The binder covers a patch of small ribosomal subunit protein uS8 centred on an exposed loop, which mixes greasy leucines with an asparagine and a glycine. Neighbouring strands add aromatic and polar side chains around it. The binder is a nanobody, and both chains are numbered sequentially, without an antibody numbering scheme.

Target sequence: MVMTDPIADMLTRIRNANMVRHEKLEIPASKLKREIAEILKREGFIRDVEFVEDSKQGIIRVFLKYGQNNERVITGLKRISKPGLRVYAKSNEVPRVLNGLGIAIISTSQGVLTDKEARAKQAGGEVLAYVW

Starting nanobody: QVQLQESGGGLVQPGGSLRLSCAASGSISSGYVMGWYRQAPGKQREQVATINSLGRTLYADSVKGRFTISRDNAKNTVYLQMNSLKPEDTAVYYCNAVREDDPLGRGESWGQGTQVTVSS

Backbone model:
Amino acid sequence: MVMTDPIADMLTRIRNANMVRHEKLEIPASKLKREIAEILKREGFIRDVEFVEDSKQGIIRVFLKYGQNNERVITGLKRISKPGLRVYAKSNEVPRVLNGLGIAIISTSQGVLTDKEARAKQAGGEVLAYVW
Amino acid sequence: QVQLQESGGGLVQPGGSLRLSCAASGSISSGYVMGWYRQAPGKQREQVATINSLGRTLYADSVKGRFTISRDNAKNTVYLQMNSLKPEDTAVYYCNAVREDDPLGRGESWGQGTQVTVSS
């Protein structure tokens, strides 16, 4: 079966590794996936991210983050907009995720932004995922 | 569904402190984001502080550095320590709970509120 939703694949890889408490995972790179990974790092959901060159598009290495009793920092991830059913929102229609402790990731004309950043810039766009 | 009861409100002079408590009827040790909101007369209810089950917090800009949210999961209680109080902090303060598996908060619970008045 041909890969039809690379973002859903990324989120699934993160979810699976996080559930079993792996230290890290690797994801085939793309510009959009790199932007998503950087959001996860700056929002504190993952410890770190590295971009590793290979002979193709490269690899994103994600370092997962856990609390003291090996508690998952990422509690959930949900793919929202899908190739078969795109979801868009105006800046004032983007919901708060978990009363602000989670994020929505939005592809806008001003870049890939969190819900808070999108509201501040008054930028709407495609709602890619919720993370919490 | 958890039931919430606030306490600790009252009258205090500017620069003073209060500690609000929110007792929950059920376990809040896992799966809940707890929060404090406030509503001043003639204004919309606004978020003050939230805390998740791991202790991750978020504060409104107007209270950063003055207010601290904390939780004691063994006592099923959430606290709001309010220092350096100002007249503009006068409001009814509400406790809120949202399940972490409902990240849009559709099934949230609210307390009845406790009055905080900051006046000389």

The loop runs from target P95 to L101. The nanobody's CDR3 lies along target L98 and reaches Y130 and W132, while CDR2 covers target G100 and L101 and extends to F45 and E71. Binder Y37, Q47 and N96 hydrogen-bond to target N99. All structures and outcomes here come from a model, so they are plausible predictions that no experiment has checked. Each step edits the running best, initially the starting nanobody.

## Step 1

I51->Y and L58->M alter CDR2, where I51 grazes target L101 and L58 rests against target G100. Computed binding goes down. The model cannot place the binder reliably, so there are no new contacts to read, and either edit could be responsible.

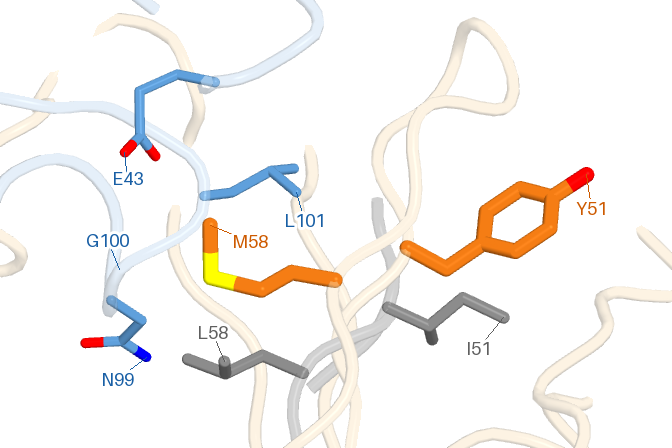
L58->M and I51->Y near target N99, G100 and L101, with old side chains gray, new ones orange and target residues blue. These views use one predicted model apiece and draw its polar contacts as dashes; the discussion ignores those that don't recur across predictions.

## Step 2

The edits are I51->F, R56->H and P103->I. I51 only brushes target L101, while R56 lies against target F45 and L101 and hydrogen-bonds to the latter's backbone. P103 touches target L98 and W132 and makes a backbone-to-backbone hydrogen bond with L98.

Together they are expected to hurt, and the binding position becomes uncertain. Histidine may lack arginine's reach, but its share cannot be separated.

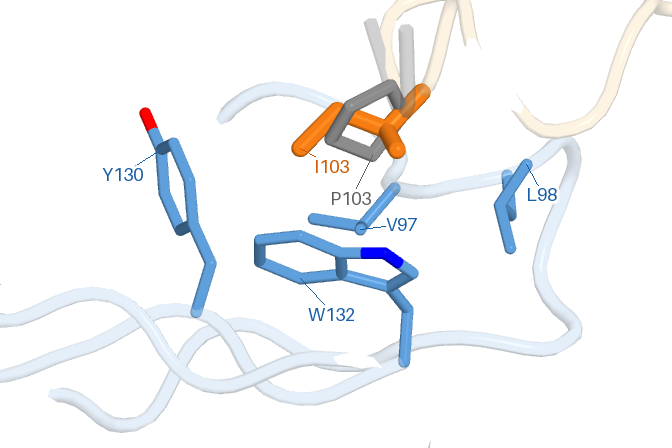
P103->I beside target V97, L98, Y130 and W132.

## Step 3

L58->I, N96->S and L104->S change residues that respectively cover target G100, hydrogen-bond to target N99, and lean on target P95 and Y130. Computed binding falls, with no dependable arrangement of the complex. The small serines might leave gaps at both a polar and a greasy site.

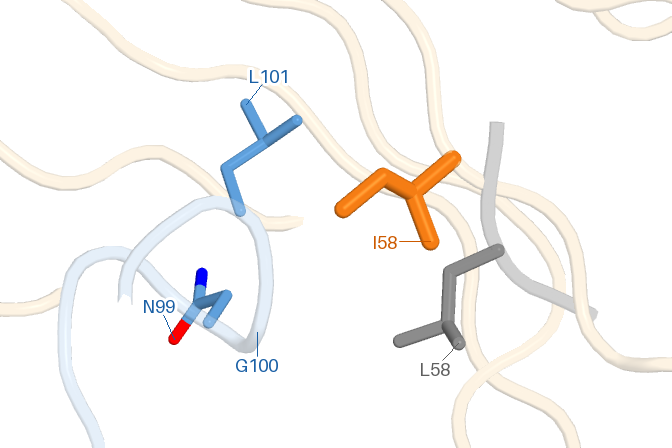
L58->I beside target N99, G100 and L101.

## Step 4

L58->F, V98->L and L104->Y each enlarge a side chain. L58 sits on target G100, binder V98 skims target L98 and N99, and L104 meets target P95 and Y130. The set is expected to hurt. No trustworthy pose emerges, so crowding is only a guess.

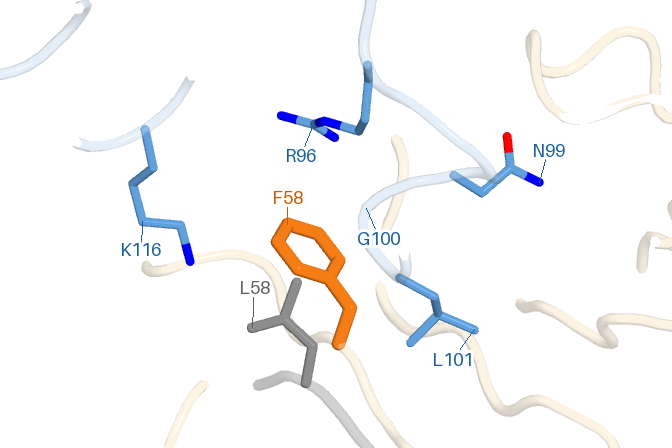
L58->F near target R96, N99, G100 and L101.

## Step 5

N52->T changes a residue at the fringe of target L101, and P103->H replaces the proline against target L98 and W132. Computed binding goes down, and the placement is again unsure. Losing proline's rigid ring is a plausible cause, though the edit does not come alone.

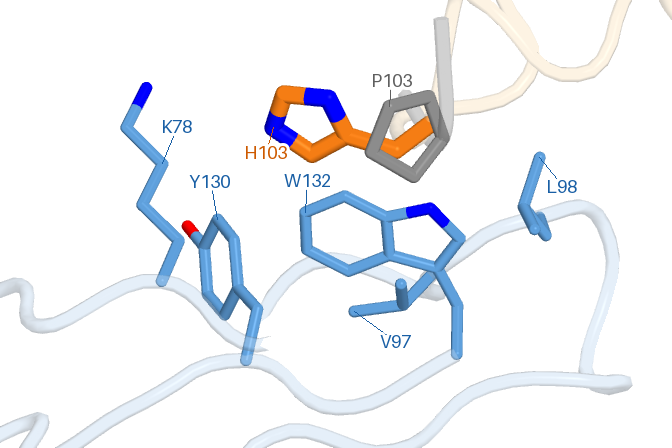
P103->H beside target V97, L98, Y130 and W132.

## Step 6

T50->K, L54->R and R99->P come together. T50 contacts target L101, L54 contacts target E71, and binder R99 lightly touches target L98. The combination is expected to hurt and yields no settled pose. Arginine near a glutamate looks attractive, but any benefit is invisible alongside a lysine next to leucine and a new backbone constraint.

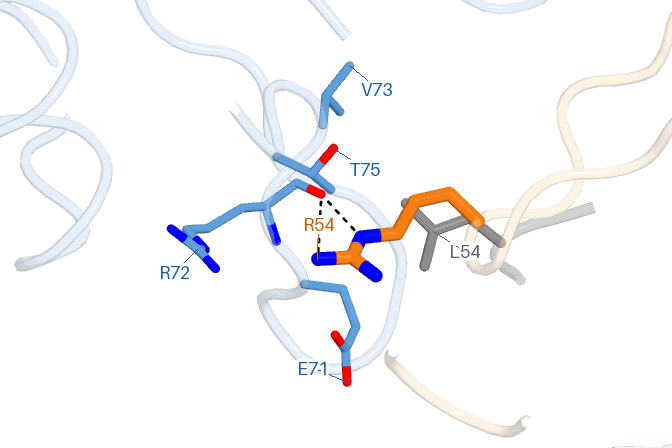
L54->R near target E71, R72, V73 and T75.

## Step 7

E100->Y changes a CDR3 glutamate that lies against target L98 and hydrogen-bonds through its backbone to target W132. Computed binding goes up sharply, and this becomes the running best.

Y100 keeps those contacts and adds target T75. Binder L104 also gains target V97, while V33 loses target L101. A broad aromatic ring probably covers this largely nonpolar spot better than a charged carboxylate, which is costly to take out of water.

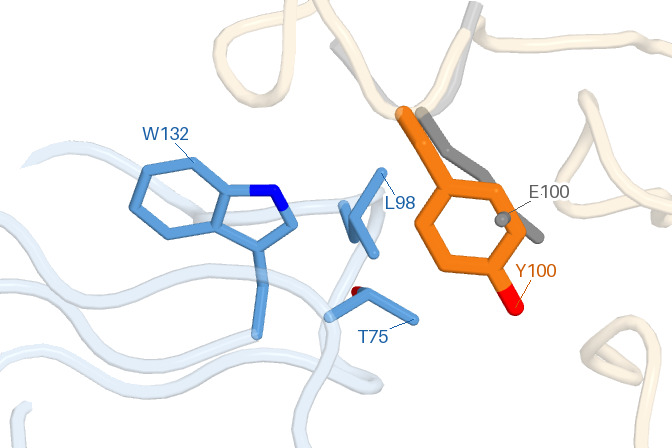
E100->Y with target T75, L98 and W132.

## Step 8

P103->L alone replaces the proline that nestles against target L98 and W132. It is expected to hurt badly, and the model loses any firm placement. Leucine is hydrophobic and offers the same backbone carbonyl, so proline's compact shape or its restraint of CDR3 is probably what matters. That also fits the isoleucine and histidine designs.

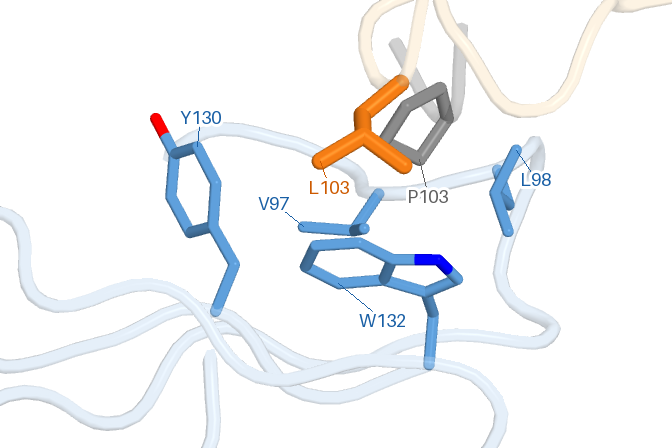
P103->L beside target V97, L98, Y130 and W132.

## Step 9

L54->V shortens the side chain touching target E71, and V98->R lengthens one now touching target N99. Computed binding drops steeply. With no reliable structure, the contacts cannot say why.

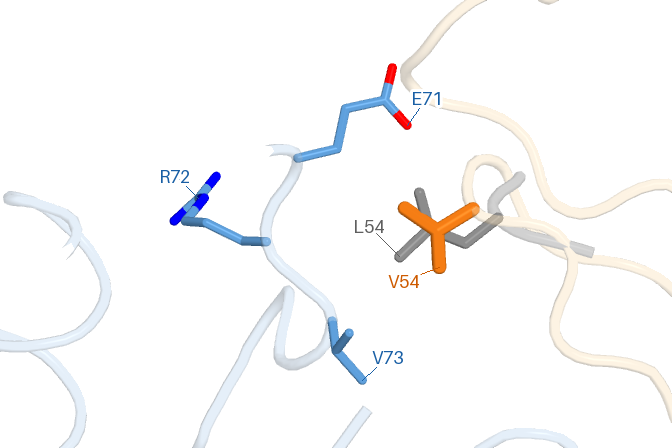
L54->V near target E71, R72 and V73.

## Step 10

V98->R, at the valine beside target N99, is now paired with D101->E, at a residue with no lasting target contact. The pair is expected to help and joins Y100 in the running best.

R98 lies against target L98 and N99 and hydrogen-bonds to N99, while E101 still makes no consistent contact. Binder V33 regains target L101 and S53 bonds to target E71, though Y37 loses its bond to target N99. Arginine's long stem and polar tip seem suited to this mixed surface, but step 9 cautions against crediting it alone.

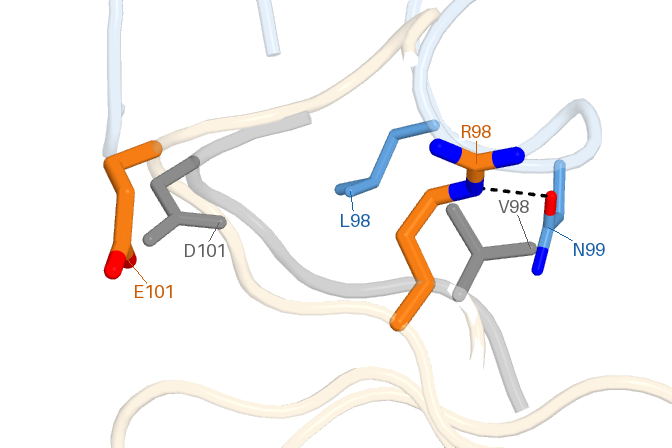
V98->R and D101->E with target L98 and N99.

## Step 11

L54->V is combined with E108->S. L54 now spans target G67, E71 and V73, whereas E108 only grazes target N99. Computed binding goes far down, without a credible pose. Reduced coverage at position 54 may contribute, but the serine's role is unknown.

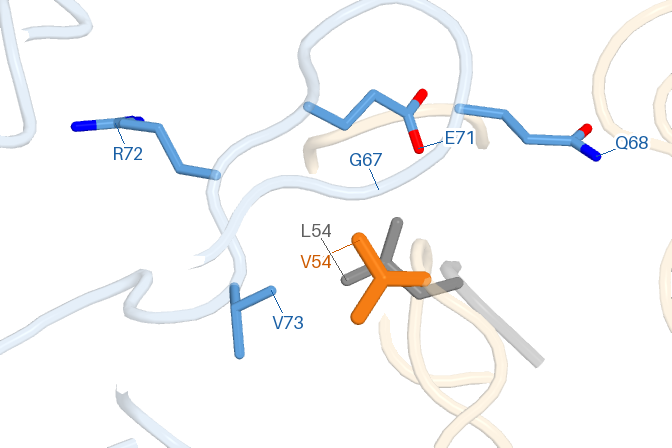
L54->V near target G67, E71 and V73.

## Step 12

L58->H and E108->T alter the leucine over target G100 and the glutamate at the edge of target N99. They are expected to hurt considerably.

H58 keeps G100 and hydrogen-bonds to target R96, while T108 has no persistent contact. Binder Q47 and T50 gain contacts with target N99, but N96 loses its bond there and P103 no longer presses against target L98. The new interactions apparently cannot make up for a disturbed hold on the central loop.

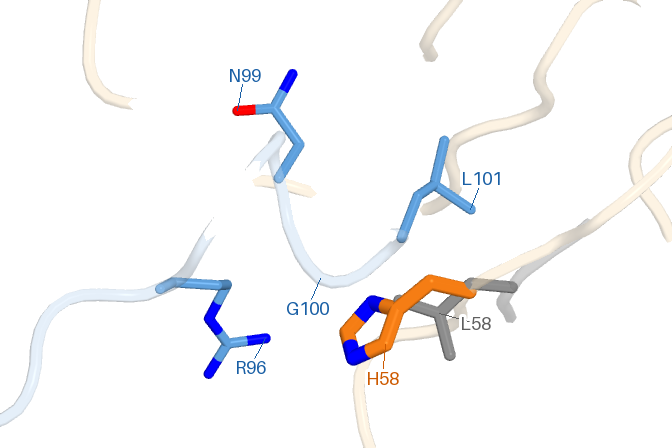
L58->H with target R96, N99, G100 and L101.

## Step 13

I51->G removes a side chain that brushes target L101, and L104->S shrinks one covering target P95, V97 and Y130. Computed binding decreases.

G51 still just reaches L101, and S104 only skims target R96 and Y130. Binder R56 picks up target F45 and the L101 backbone. Lost hydrophobic coverage at 104 is a likely cost, although glycine may also loosen CDR2.

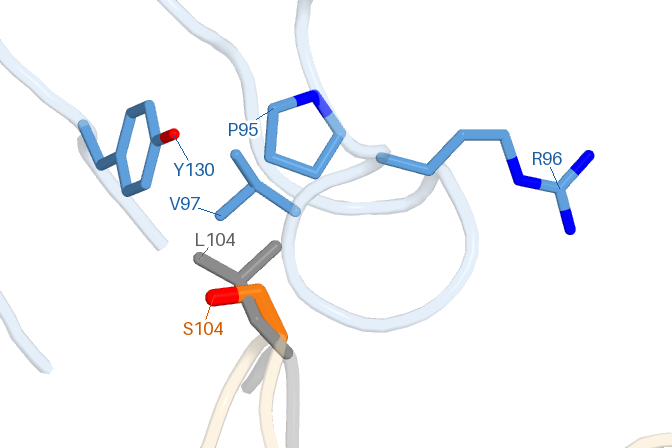
L104->S with target P95, R96, V97 and Y130.

## Step 14

N52->V and S53->N change neighbours in CDR2, the first in faint contact with target L101 and the second hydrogen-bonded to target E71. The expected harm is large, and the binder's position is unresolved. Such small polar residues may help shape the turn, but neither is tested alone.

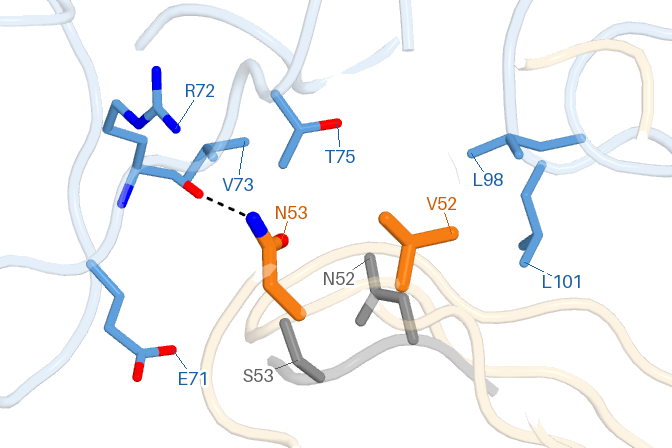
S53->N and N52->V near target E71, V73, L98 and L101.

## Step 15

The edits are T50->P, L54->I and R98->H. T50 touches target L101, L54 covers target G67, E71 and V73, and R98 touches target L98 and bonds to N99. Computed binding goes down.

P50 and H98 preserve their predecessors' contacts, but I54 misses G67. Binder S53 loses its bond to target E71 and P103 its packing against target L98, while R56 gains target F45 and L58 gains target L101. A subtly poorer fit could explain the decline.

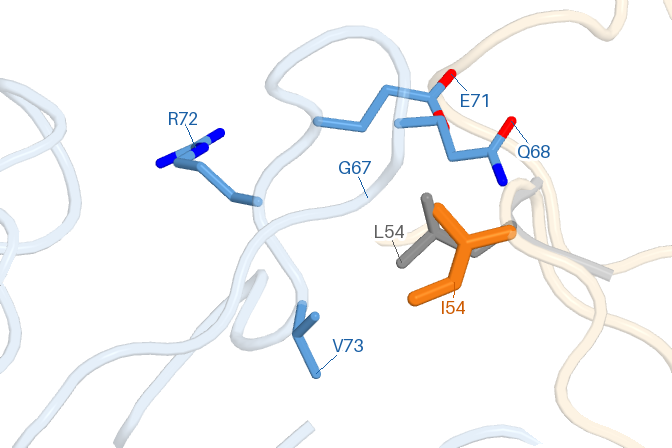
L54->I near target G67, E71 and V73.

## Step 16

L54->V by itself trims the leucine spanning target G67, E71 and V73. This is expected to hurt. V54 retains only E71, and binder S53 loses its hydrogen bond there, although R56 gains target F45. In this background, leucine's extra reach appears useful.

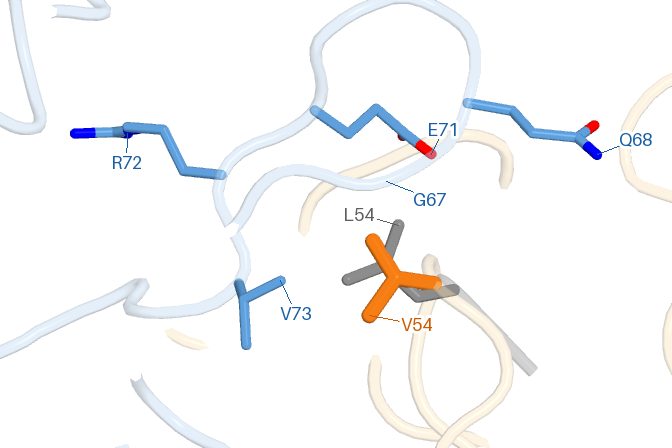
L54->V with target G67, E71 and V73.

## Step 17

L54->V, at that same leucine, comes with V33->A and R106->K. V33 in CDR1 touches target L98 and L101, and R106 has no stable target contact. Computed binding goes up, and all three edits are kept.

A33 retains only target L98, V54 only target E71, and K106 remains without a steady partner. Binder R56 gains target F45 and a hydrogen bond to the L101 backbone. The smaller side chains may let CDR2 settle differently, but R56 made the same gains in step 13, so the contacts do not fully explain the result. Since L54->V alone lowers computed binding, one or both companions evidently matter.

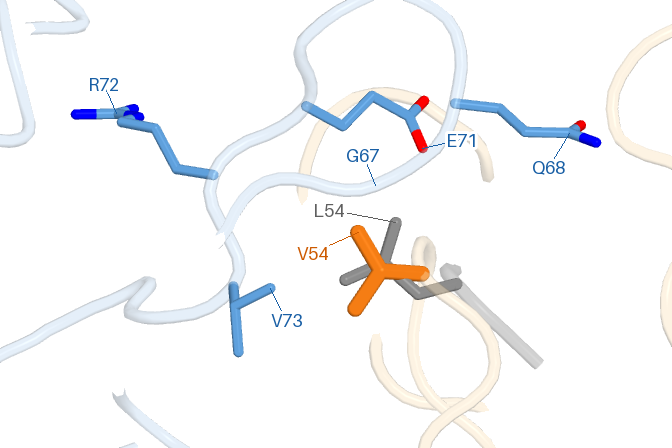
L54->V near target G67, Q68, E71 and V73.

## The resulting design

The step 17 design is the overall best, carrying V33->A, L54->V, V98->R, E100->Y, D101->E and R106->K. Its predicted binding is far better than the start's, and its interface is modelled with confidence.

Final nanobody: QVQLQESGGGLVQPGGSLRLSCAASGSISSGYAMGWYRQAPGKQREQVATINSVGRTLYADSVKGRFTISRDNAKNTVYLQMNSLKPEDTAVYYCNARRYEDPLGKGESWGQGTQVTVSS

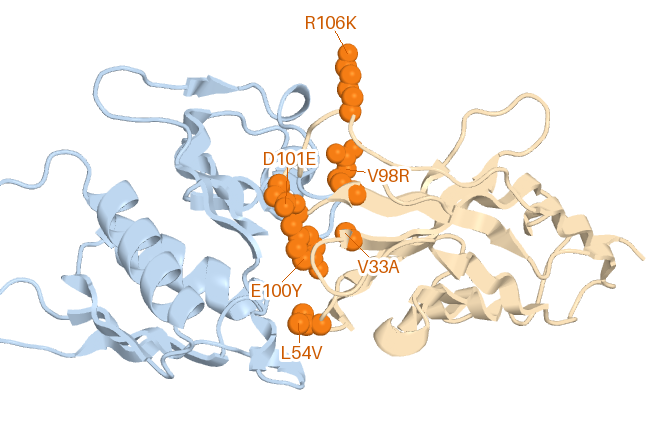
The final complex, with the target pale blue, the binder pale orange and side chains that differ from the start as orange spheres.

## What this target wants

The predictions favor a binder that covers target L98 and its nonpolar neighbours through CDR3. The clearest preferences are tyrosine over glutamate at binder 100, beside target T75 and L98, and proline at 103, against target L98 and W132. Both also make backbone hydrogen bonds. Leucine at 104 extends the coverage over target P95, V97 and Y130.

Polar partners suit target N99, which the final model surrounds with binder Q47, N96 and R98. Binder R56 lies against target F45, bonds to the E43 and L101 backbones and forms a salt bridge with E43. Modest side chains complete the fit: binder A33 on target L98, T50 on L101, V54 on E71 and L58 on G100.

The predictions argue against replacing P103, or shortening L54 on its own. More tentatively, because these edits always came with others, they discourage serine or tyrosine at 104, replacing L58, and reshaping positions 51 to 53.